The target is the ATP-binding component of an ABC superfamily cystine transporter.

Target sequence: MSTIEVKNLTKSFNGNTVLHGVDLTVEKGEVVAIIGPSGSGKTTLLRSINLLEEPDGGTIQVGDVTIHGDQPLGRQKAAIRKLRQEVGFVFQNFNLFPHRTVLENIIEGPVVVKGEKRDVVIARARELLAKVGLKGKEDAFPKRLSGGQQQRVAIARALAMQPEVILFDEPTSALDPELVGEVLSTIRALAEENRTMVIVTHEMSFARDVANRAIFMDEGRIVEQGAAKELFANPQHPRTKLFLEKFLGEKLADEPLSYI

Starting nanobody, numbered sequentially along the chain: QVQLVESGGGLVQAGGSLRLSCAASGRTSDIYSMGWFRQAPGKERDIVAAIDFLDDSTYYADSVKGRFTISRDNAKNTVYLQMNSLKPEDTAVYYCNAMGYLEGGYILFTSWGQGTQVTVSS

Here is the predicted structure of the unmutated complex.
């Protein structure tokens, strides 16, 4: 049973086409990594799934809900509301409310947007903080946290909505290198819980090891995809080989060359 | 999605007053909080004051408590920062901020104004 089905998705900005009729299916419990160069359309595709980017055509289905990109979104508000409650989103730059505590940031969505009872949500939030390694940080403000801690708060915030799928938009790109590992470890633990996840990342070793399937995008198109370890070990398309050659070179500082 | 326009900055002598305004436009029904931040040259951007749109509760940084008052006009989607008893240390670019959630989802948005200069002379 698929959790996400995107069909013939198109998007242009000021007449410049960024997505050229993209198809994507994500199965329940599947972890999909989307890789590619800057300007490939991977972030636009990811953000279209929860309608943070508004498509010009095609369809987006999450669970039982379908959004038609070729129709006005203002006429689809009820469907969009249902869809967004099932889709968690982790931003590159955290986006925490700076004047609210960690706990307040995590509970805001469930309490204010979904109308859940505050005491129920607080109990859930404390369990989530423990899960992301931040037990005891409930009363801290974001400025007292490292970027890695802030991103783990943002992950807990997304989980507090109890989504069917979590989207990660370059979750480590704004972090100092020493903080990347703690965020990646958190995401890995979520993948081991059979959560449905879509991850846009430049962390190639992580994508290879954690994802079930990897998708290489270039110039607004899916160029190649397959089982993650197979795609990284044996890319078929010349553009995929070229893209991975650079990241394989970085990895070779630590390991013998083993592909191509 | 949400645009913010600040006004009311300028040059004032120590002990004087200024009133900053921030008008929000666009998808303003999704805003749950607005506030003011400031940034002096070479320093990080720090929160000054914020107001919660659900219950009108307010937050003030310790350095401005008792001197600054944040308020809003619900009909105009505008927040104000009344700044009294200004000190040279208050000199900074003041930024308006809005945060909220898109309808029906867990998609936080954050919007910033372009900033307005406040200069407090000795």

Every structure and binding outcome described here is computed rather than measured.

Round 1 introduces G105->K in the binder's CDR3, where the glycine only brushes target R84 and V113. Predicted affinity is far lower than for the starting design, which remains the baseline. The variant has no reliable docked arrangement. A long cationic side chain may be hard to accommodate beside R84.

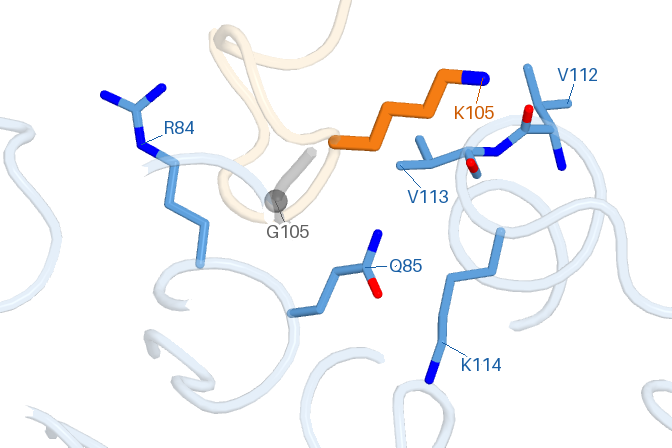
G105->K is overlaid on the earlier pose near target R84, Q85 and V113, with the old side chain gray, the new one orange and target residues blue. These views use one predicted model apiece and draw its polar contacts as dashes; the text goes by what most predictions agree on, which may be fewer bonds.

Round 2 places the opposite charge at the same lightly contacting position, G105->E. The mutation is predicted to be harmful, and the binding mode is again uncertain. Since neither charge improves on glycine, the position probably needs its small size or backbone freedom.

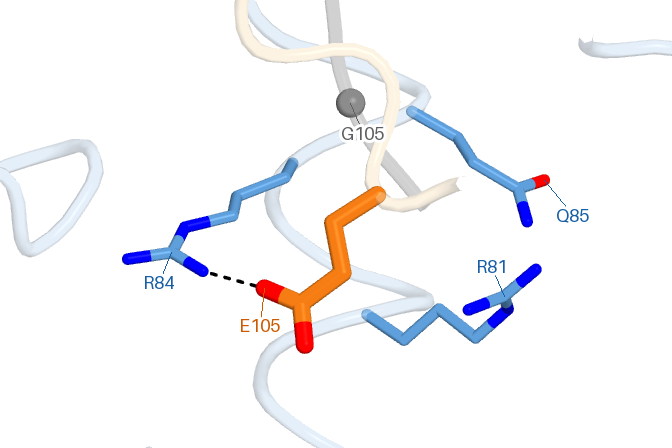
G105->E is shown with target R81, R84 and Q85.

Round 3 combines M99->Q/G104->F in CDR3. The methionine rests against L96, F97 and P98 in a target loop, and the glycine grazes helical R81, R84 and Q85. The variant is predicted to bind much more weakly and cannot be placed with confidence. A polar amide on a hydrophobic patch or a bulky ring against the helix could each be responsible.

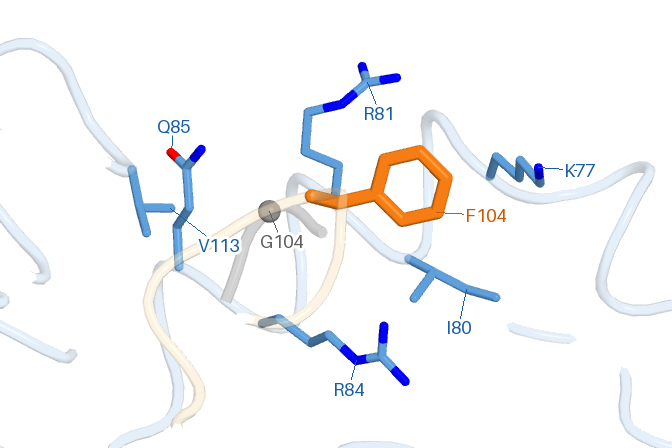
G104->F is overlaid on the earlier pose near target R81, R84 and Q85.

Round 4 tests Y59->F/G104->A. The CDR2 tyrosine lies against target H99, and the glycine sits lightly on the helix bearing R84. Predicted affinity decreases, with no dependable pose. Both mutations are modest, removing a hydroxyl and adding a methyl, and their effects cannot be separated.

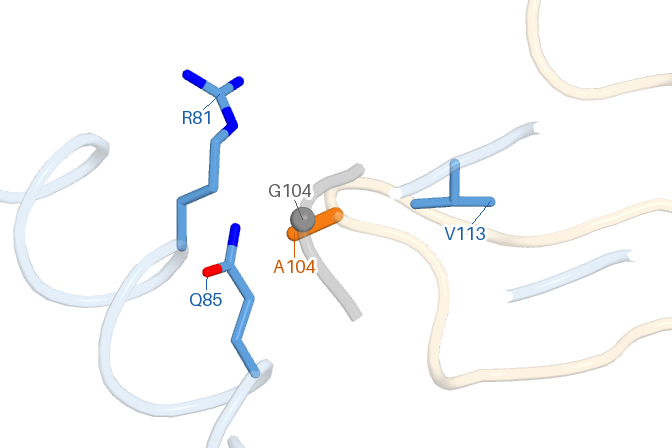
G104->A is shown with target R81, Q85 and V113.

In round 5, A50->P replaces a CDR2 alanine that also contacts target H99. This is expected to reduce affinity, and the docking is unresolved. Proline lacks a backbone NH and restricts backbone angles, so it may distort the binder surface that receives the histidine.

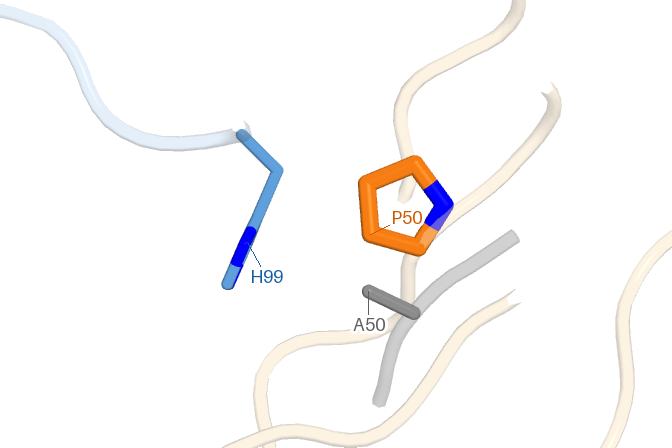
A50->P is shown with target H99.

Round 6 makes G105->L/Y106->M in CDR3. While the glycine has little contact, the tyrosine packs against target G109, R157, A158 and M161 and hydrogen-bonds to the R157 backbone. Predicted affinity is lower, and no trustworthy pose emerges. Methionine cannot replace the tyrosine's hydroxyl, although the earlier rounds suggest that losing G105 could be enough.

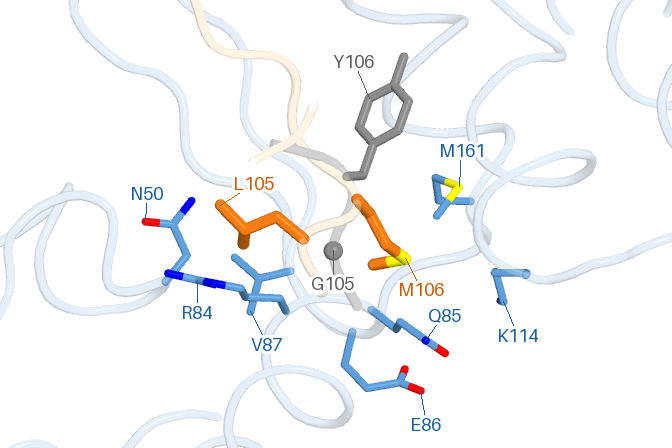
G105->L/Y106->M is shown with target N50, R84, Q85 and M161.

Round 7 examines T110->Q, at a CDR3 threonine that just reaches target N95. The mutation is predicted to be harmless but brings no clear gain, so it is not kept. The glutamine hydrogen-bonds to N95 and binder Y106 picks up target G88, while binder E103 loses its salt bridge to target R81. These changes may offset one another.

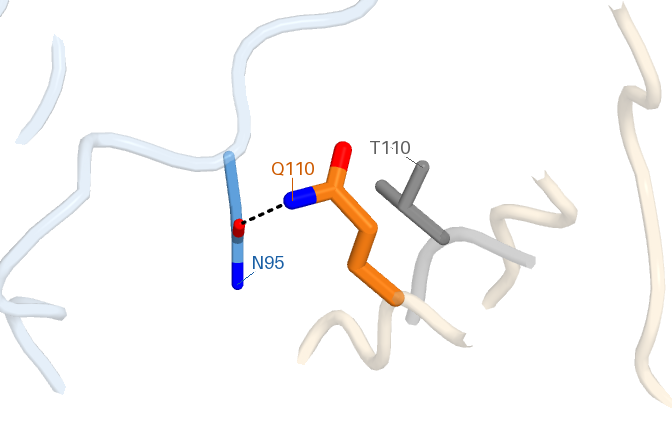
T110->Q is shown with target N95.

Round 8 introduces L54->R/L108->R. The CDR2 leucine at 54 skims target V112, and the CDR3 leucine at 108 lies on target N95 and F97. Predicted affinity is much higher, and this variant becomes the baseline. Binder R54 forms a salt bridge with target E108 and packs against V112, while binder R108 contacts target L52 despite the nearby positive charge of R84.

The pose also shifts. Binder Y106 leaves target M161, hydrogen-bonds to N50 and settles on F89. Binder E103 packs against target R81 but gives up a backbone hydrogen bond to R84, and binder Y101 loses target V113. The new charge pair and the reseated CDR3 are plausible sources of the gain, which cannot be assigned to either mutation alone.

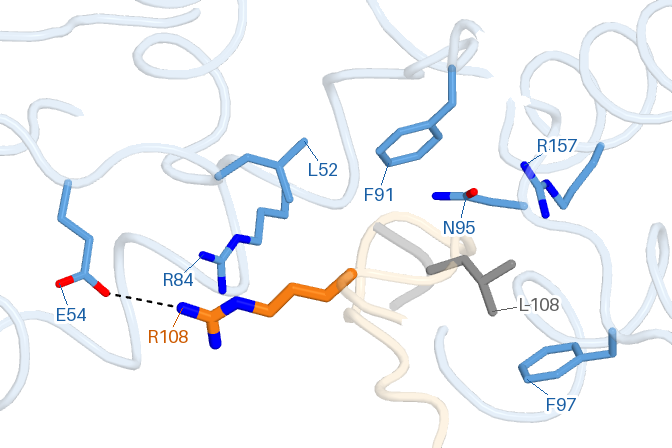
L108->R is shown with target L52, E54, R84, N95 and F97.

Round 9 applies Y59->L/G104->Y to this baseline, in which the tyrosine contacts target H99 and F141 and the glycine lies loosely by R84, Q85 and M161. Predicted affinity decreases sharply, and the binder finds no well-defined position. Leucine may cover the target's rings poorly, or tyrosine may crowd the CDR3 loop. G104 has not been replaced on its own, so its role remains uncertain.

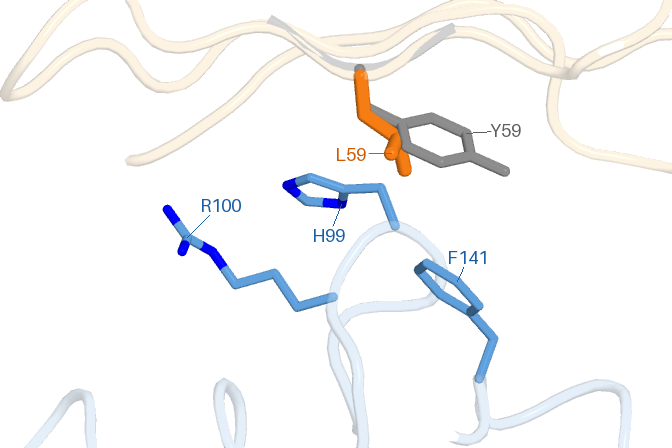
Y59->L is overlaid on the earlier pose near target H99, R100 and F141.

Round 10 changes two CDR3 residues, E103->S/Y106->Q. The glutamate pairs with target R81 and also touches V113, while the tyrosine hydrogen-bonds to target N50 and packs against F89 and F91. The combination is predicted to be very harmful and yields no reliable complex. Removing both a complementary charge and an aromatic anchor probably leaves the loop poorly held.

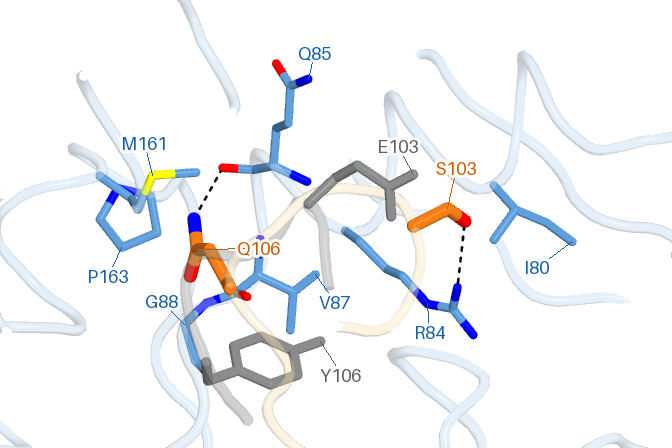
E103->S/Y106->Q is shown with target R84, Q85, V87 and M161.

Round 11 makes the single mutation Y106->G, removing the side chain that engages target N50, F89 and F91. This is expected to reduce affinity greatly. The glycine makes only glancing contact with target V113 and M161, and the pose moves. Binder M99, Y101 and L102 find new partners, but binder I47, R54 and W59's precursor Y59 lose target H99, V112 and F141, respectively. The tyrosine therefore appears to help position the whole interface.

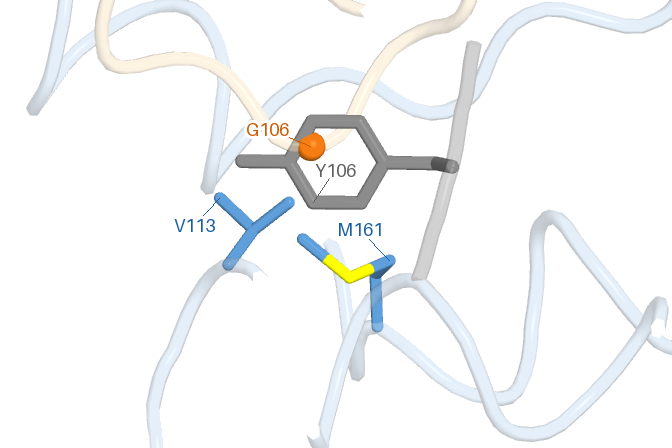
Y106->G is shown near target V113 and M161, with the old binder overlaid on the new pose.

Round 12 pairs Y101->F/E103->Y in CDR3. The tyrosine packs against target F97 and E108 and hydrogen-bonds to the G109 backbone, and the glutamate contacts target R81 and V113. Predicted affinity is essentially unchanged, and the baseline stays. Binder F101 has no persistent partner and Y103 only grazes target R84. The contacts do not explain this tolerance, but neither the hydroxyl nor the salt bridge seems indispensable.

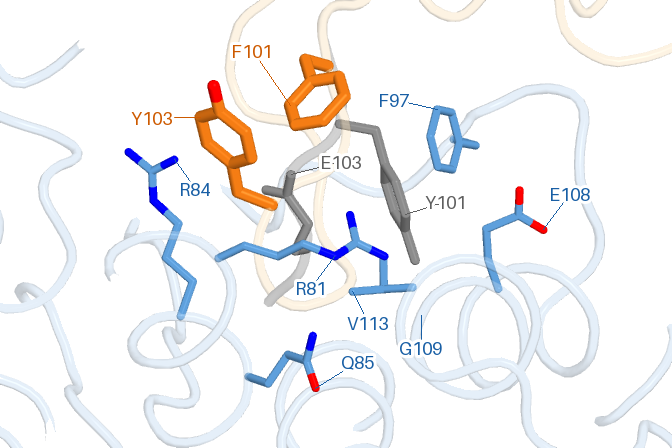
Y101->F/E103->Y is shown with target R81, R84, F97, E108 and G109.

Round 13 tests Y32->S/D52->N. The CDR1 tyrosine lies against target F97 and E108 and hydrogen-bonds to the latter. The CDR2 aspartate hydrogen-bonds to target H99 and forms a salt bridge with R100. The variant is predicted to bind far more weakly. Serine hardly reaches the tyrosine's partners, asparagine retains only a hydrogen bond to R100, and binder I107 loses target L96. Lost ring packing, lost charge pairing or both could account for the drop.

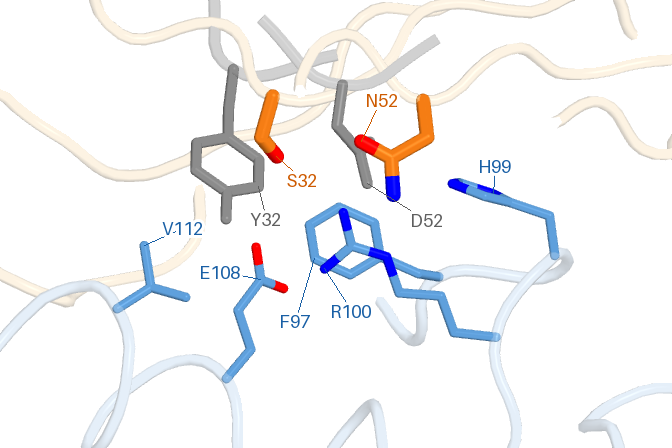
Y32->S/D52->N is shown with target F97, H99, R100 and E108.

Round 14 introduces S57->E/R108->L. The CDR2 serine has no lasting target contact, and the arginine touches target L52 close to R84. Predicted affinity is much lower. Binder E57 remains unengaged, while the restored leucine packs against target F97 and R157 in a shifted pose. Some starting contacts return, but binder Y106 loses target F91, I107 loses N95 and E103 no longer packs against R81. Leucine may favor a poorer CDR3 placement, though an effect of the added glutamate cannot be excluded.

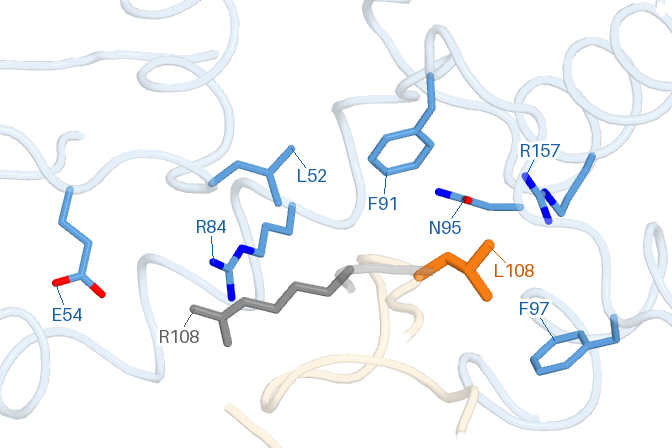
R108->L is shown with target L52, R84, F91, F97 and R157.

Round 15 makes L102->F/R108->F in CDR3, where the leucine rests on target R84 and the arginine on target L52. Predicted affinity decreases substantially. Binder F102 contacts target L52 and R84, F108 contacts N95 and F97, and the pose shifts again. Binder Y106 and I107 gain packing, but R54 loses target V112 and E103 loses R81. As in round 14, a hydrophobic residue at 108 settles on F97, which may draw the loop out of place, although the second mutation again confounds the comparison.

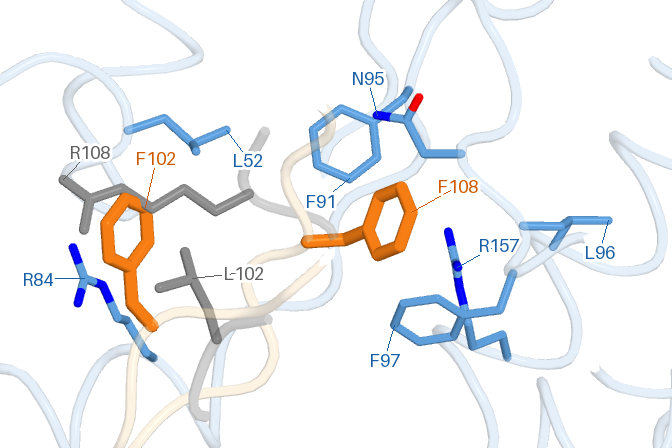
L102->F/R108->F is shown with target L52, R84, N95 and F97.

Round 16 tests Y59->W alone, at the CDR2 position that contacts target H99 and F141. The mutation is expected to enhance affinity and is carried into the baseline. Tryptophan keeps the same partners, and its broader ring probably covers them better than tyrosine does. The predicted gain comes despite the loss of the salt bridge between binder E103 and target R81.

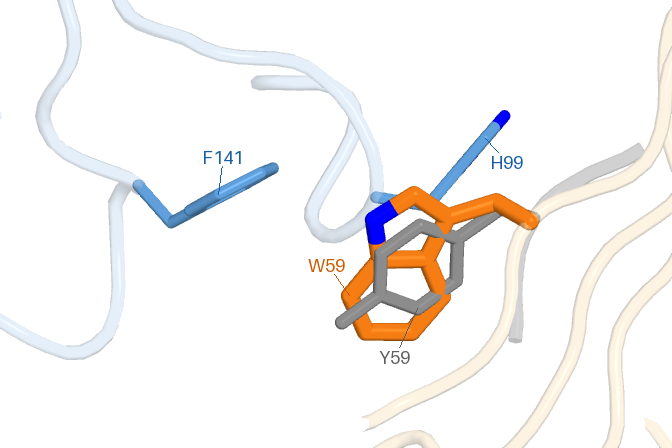
Y59->W is shown with target H99 and F141.

Round 17 combines Y101->F/R108->H. In the baseline, the tyrosine packs against target F97, E108 and V113 and hydrogen-bonds to the G109 backbone, while the arginine only brushes target L52 and E54. The variant is predicted to bind more tightly, and both mutations are kept. Binder F101 packs against target F97, E108 and G109, and H108 just touches L52. A mostly neutral histidine may ease repulsion from target R84 while remaining polar. However, neither mutation is tested alone, and the contacts offer no clear explanation.

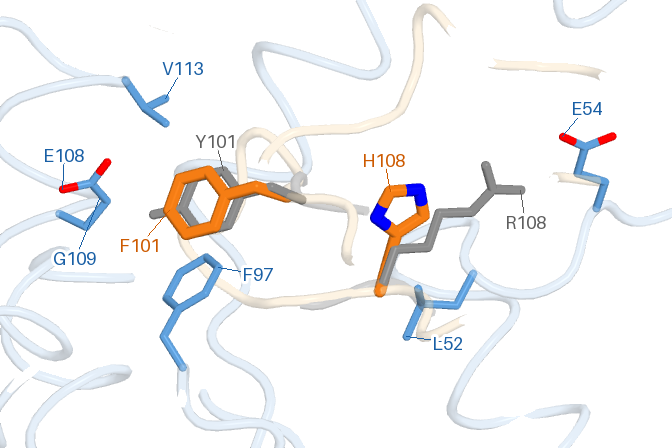
Y101->F/R108->H is shown with target L52, E54, F97, E108 and G109.

The best design overall carries L54->R/Y59->W/Y101->F/L108->H. It has a confidently modelled interface and a much higher predicted affinity than the starting nanobody.

Final sequence: QVQLVESGGGLVQAGGSLRLSCAASGRTSDIYSMGWFRQAPGKERDIVAAIDFRDDSTWYADSVKGRFTISRDNAKNTVYLQMNSLKPEDTAVYYCNAMGFLEGGYIHFTSWGQGTQVTVSS

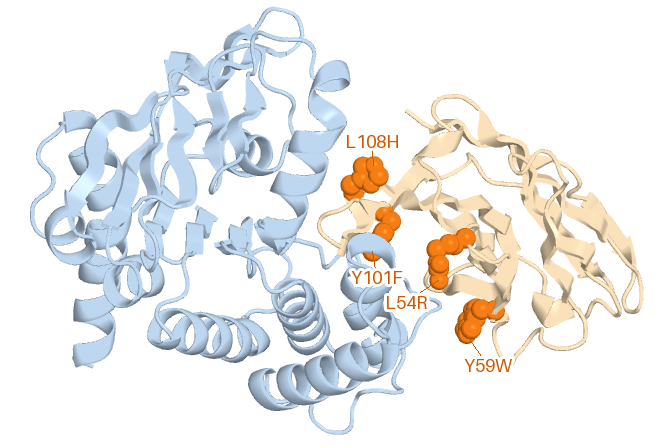
The final complex is shown with the target pale blue, the binder pale orange and the side chains that differ from the start as orange spheres.

The predictions favor a binder that surrounds the target loop from N95 to R100 with aromatic and hydrophobic side chains. Binder Y32, M99, F101 and I107 converge on target F97, framework F37 and I47 cover P98, and A50 meets H99. A large ring at binder position 59, best tryptophan among those tried, spans target H99 and F141. Tyrosine at 106 appears to be a key anchor, packing against target F89 and F91 and hydrogen-bonding to N50.

Around this core, acidic binder residues meet basic target ones: D52 pairs with R100, D46 with K143 and the apparently more replaceable E103 with R84. The leading designs have arginine at binder position 54, against target V112, and histidine or arginine at 108. The predictions disfavor replacing G105, removing the ring at 106 and placing proline at 50. Less certainly, because these mutations appear only in pairs, they also argue against enlarging G104, making M99 polar, shrinking Y32, neutralizing D52 and using leucine or phenylalanine at 108.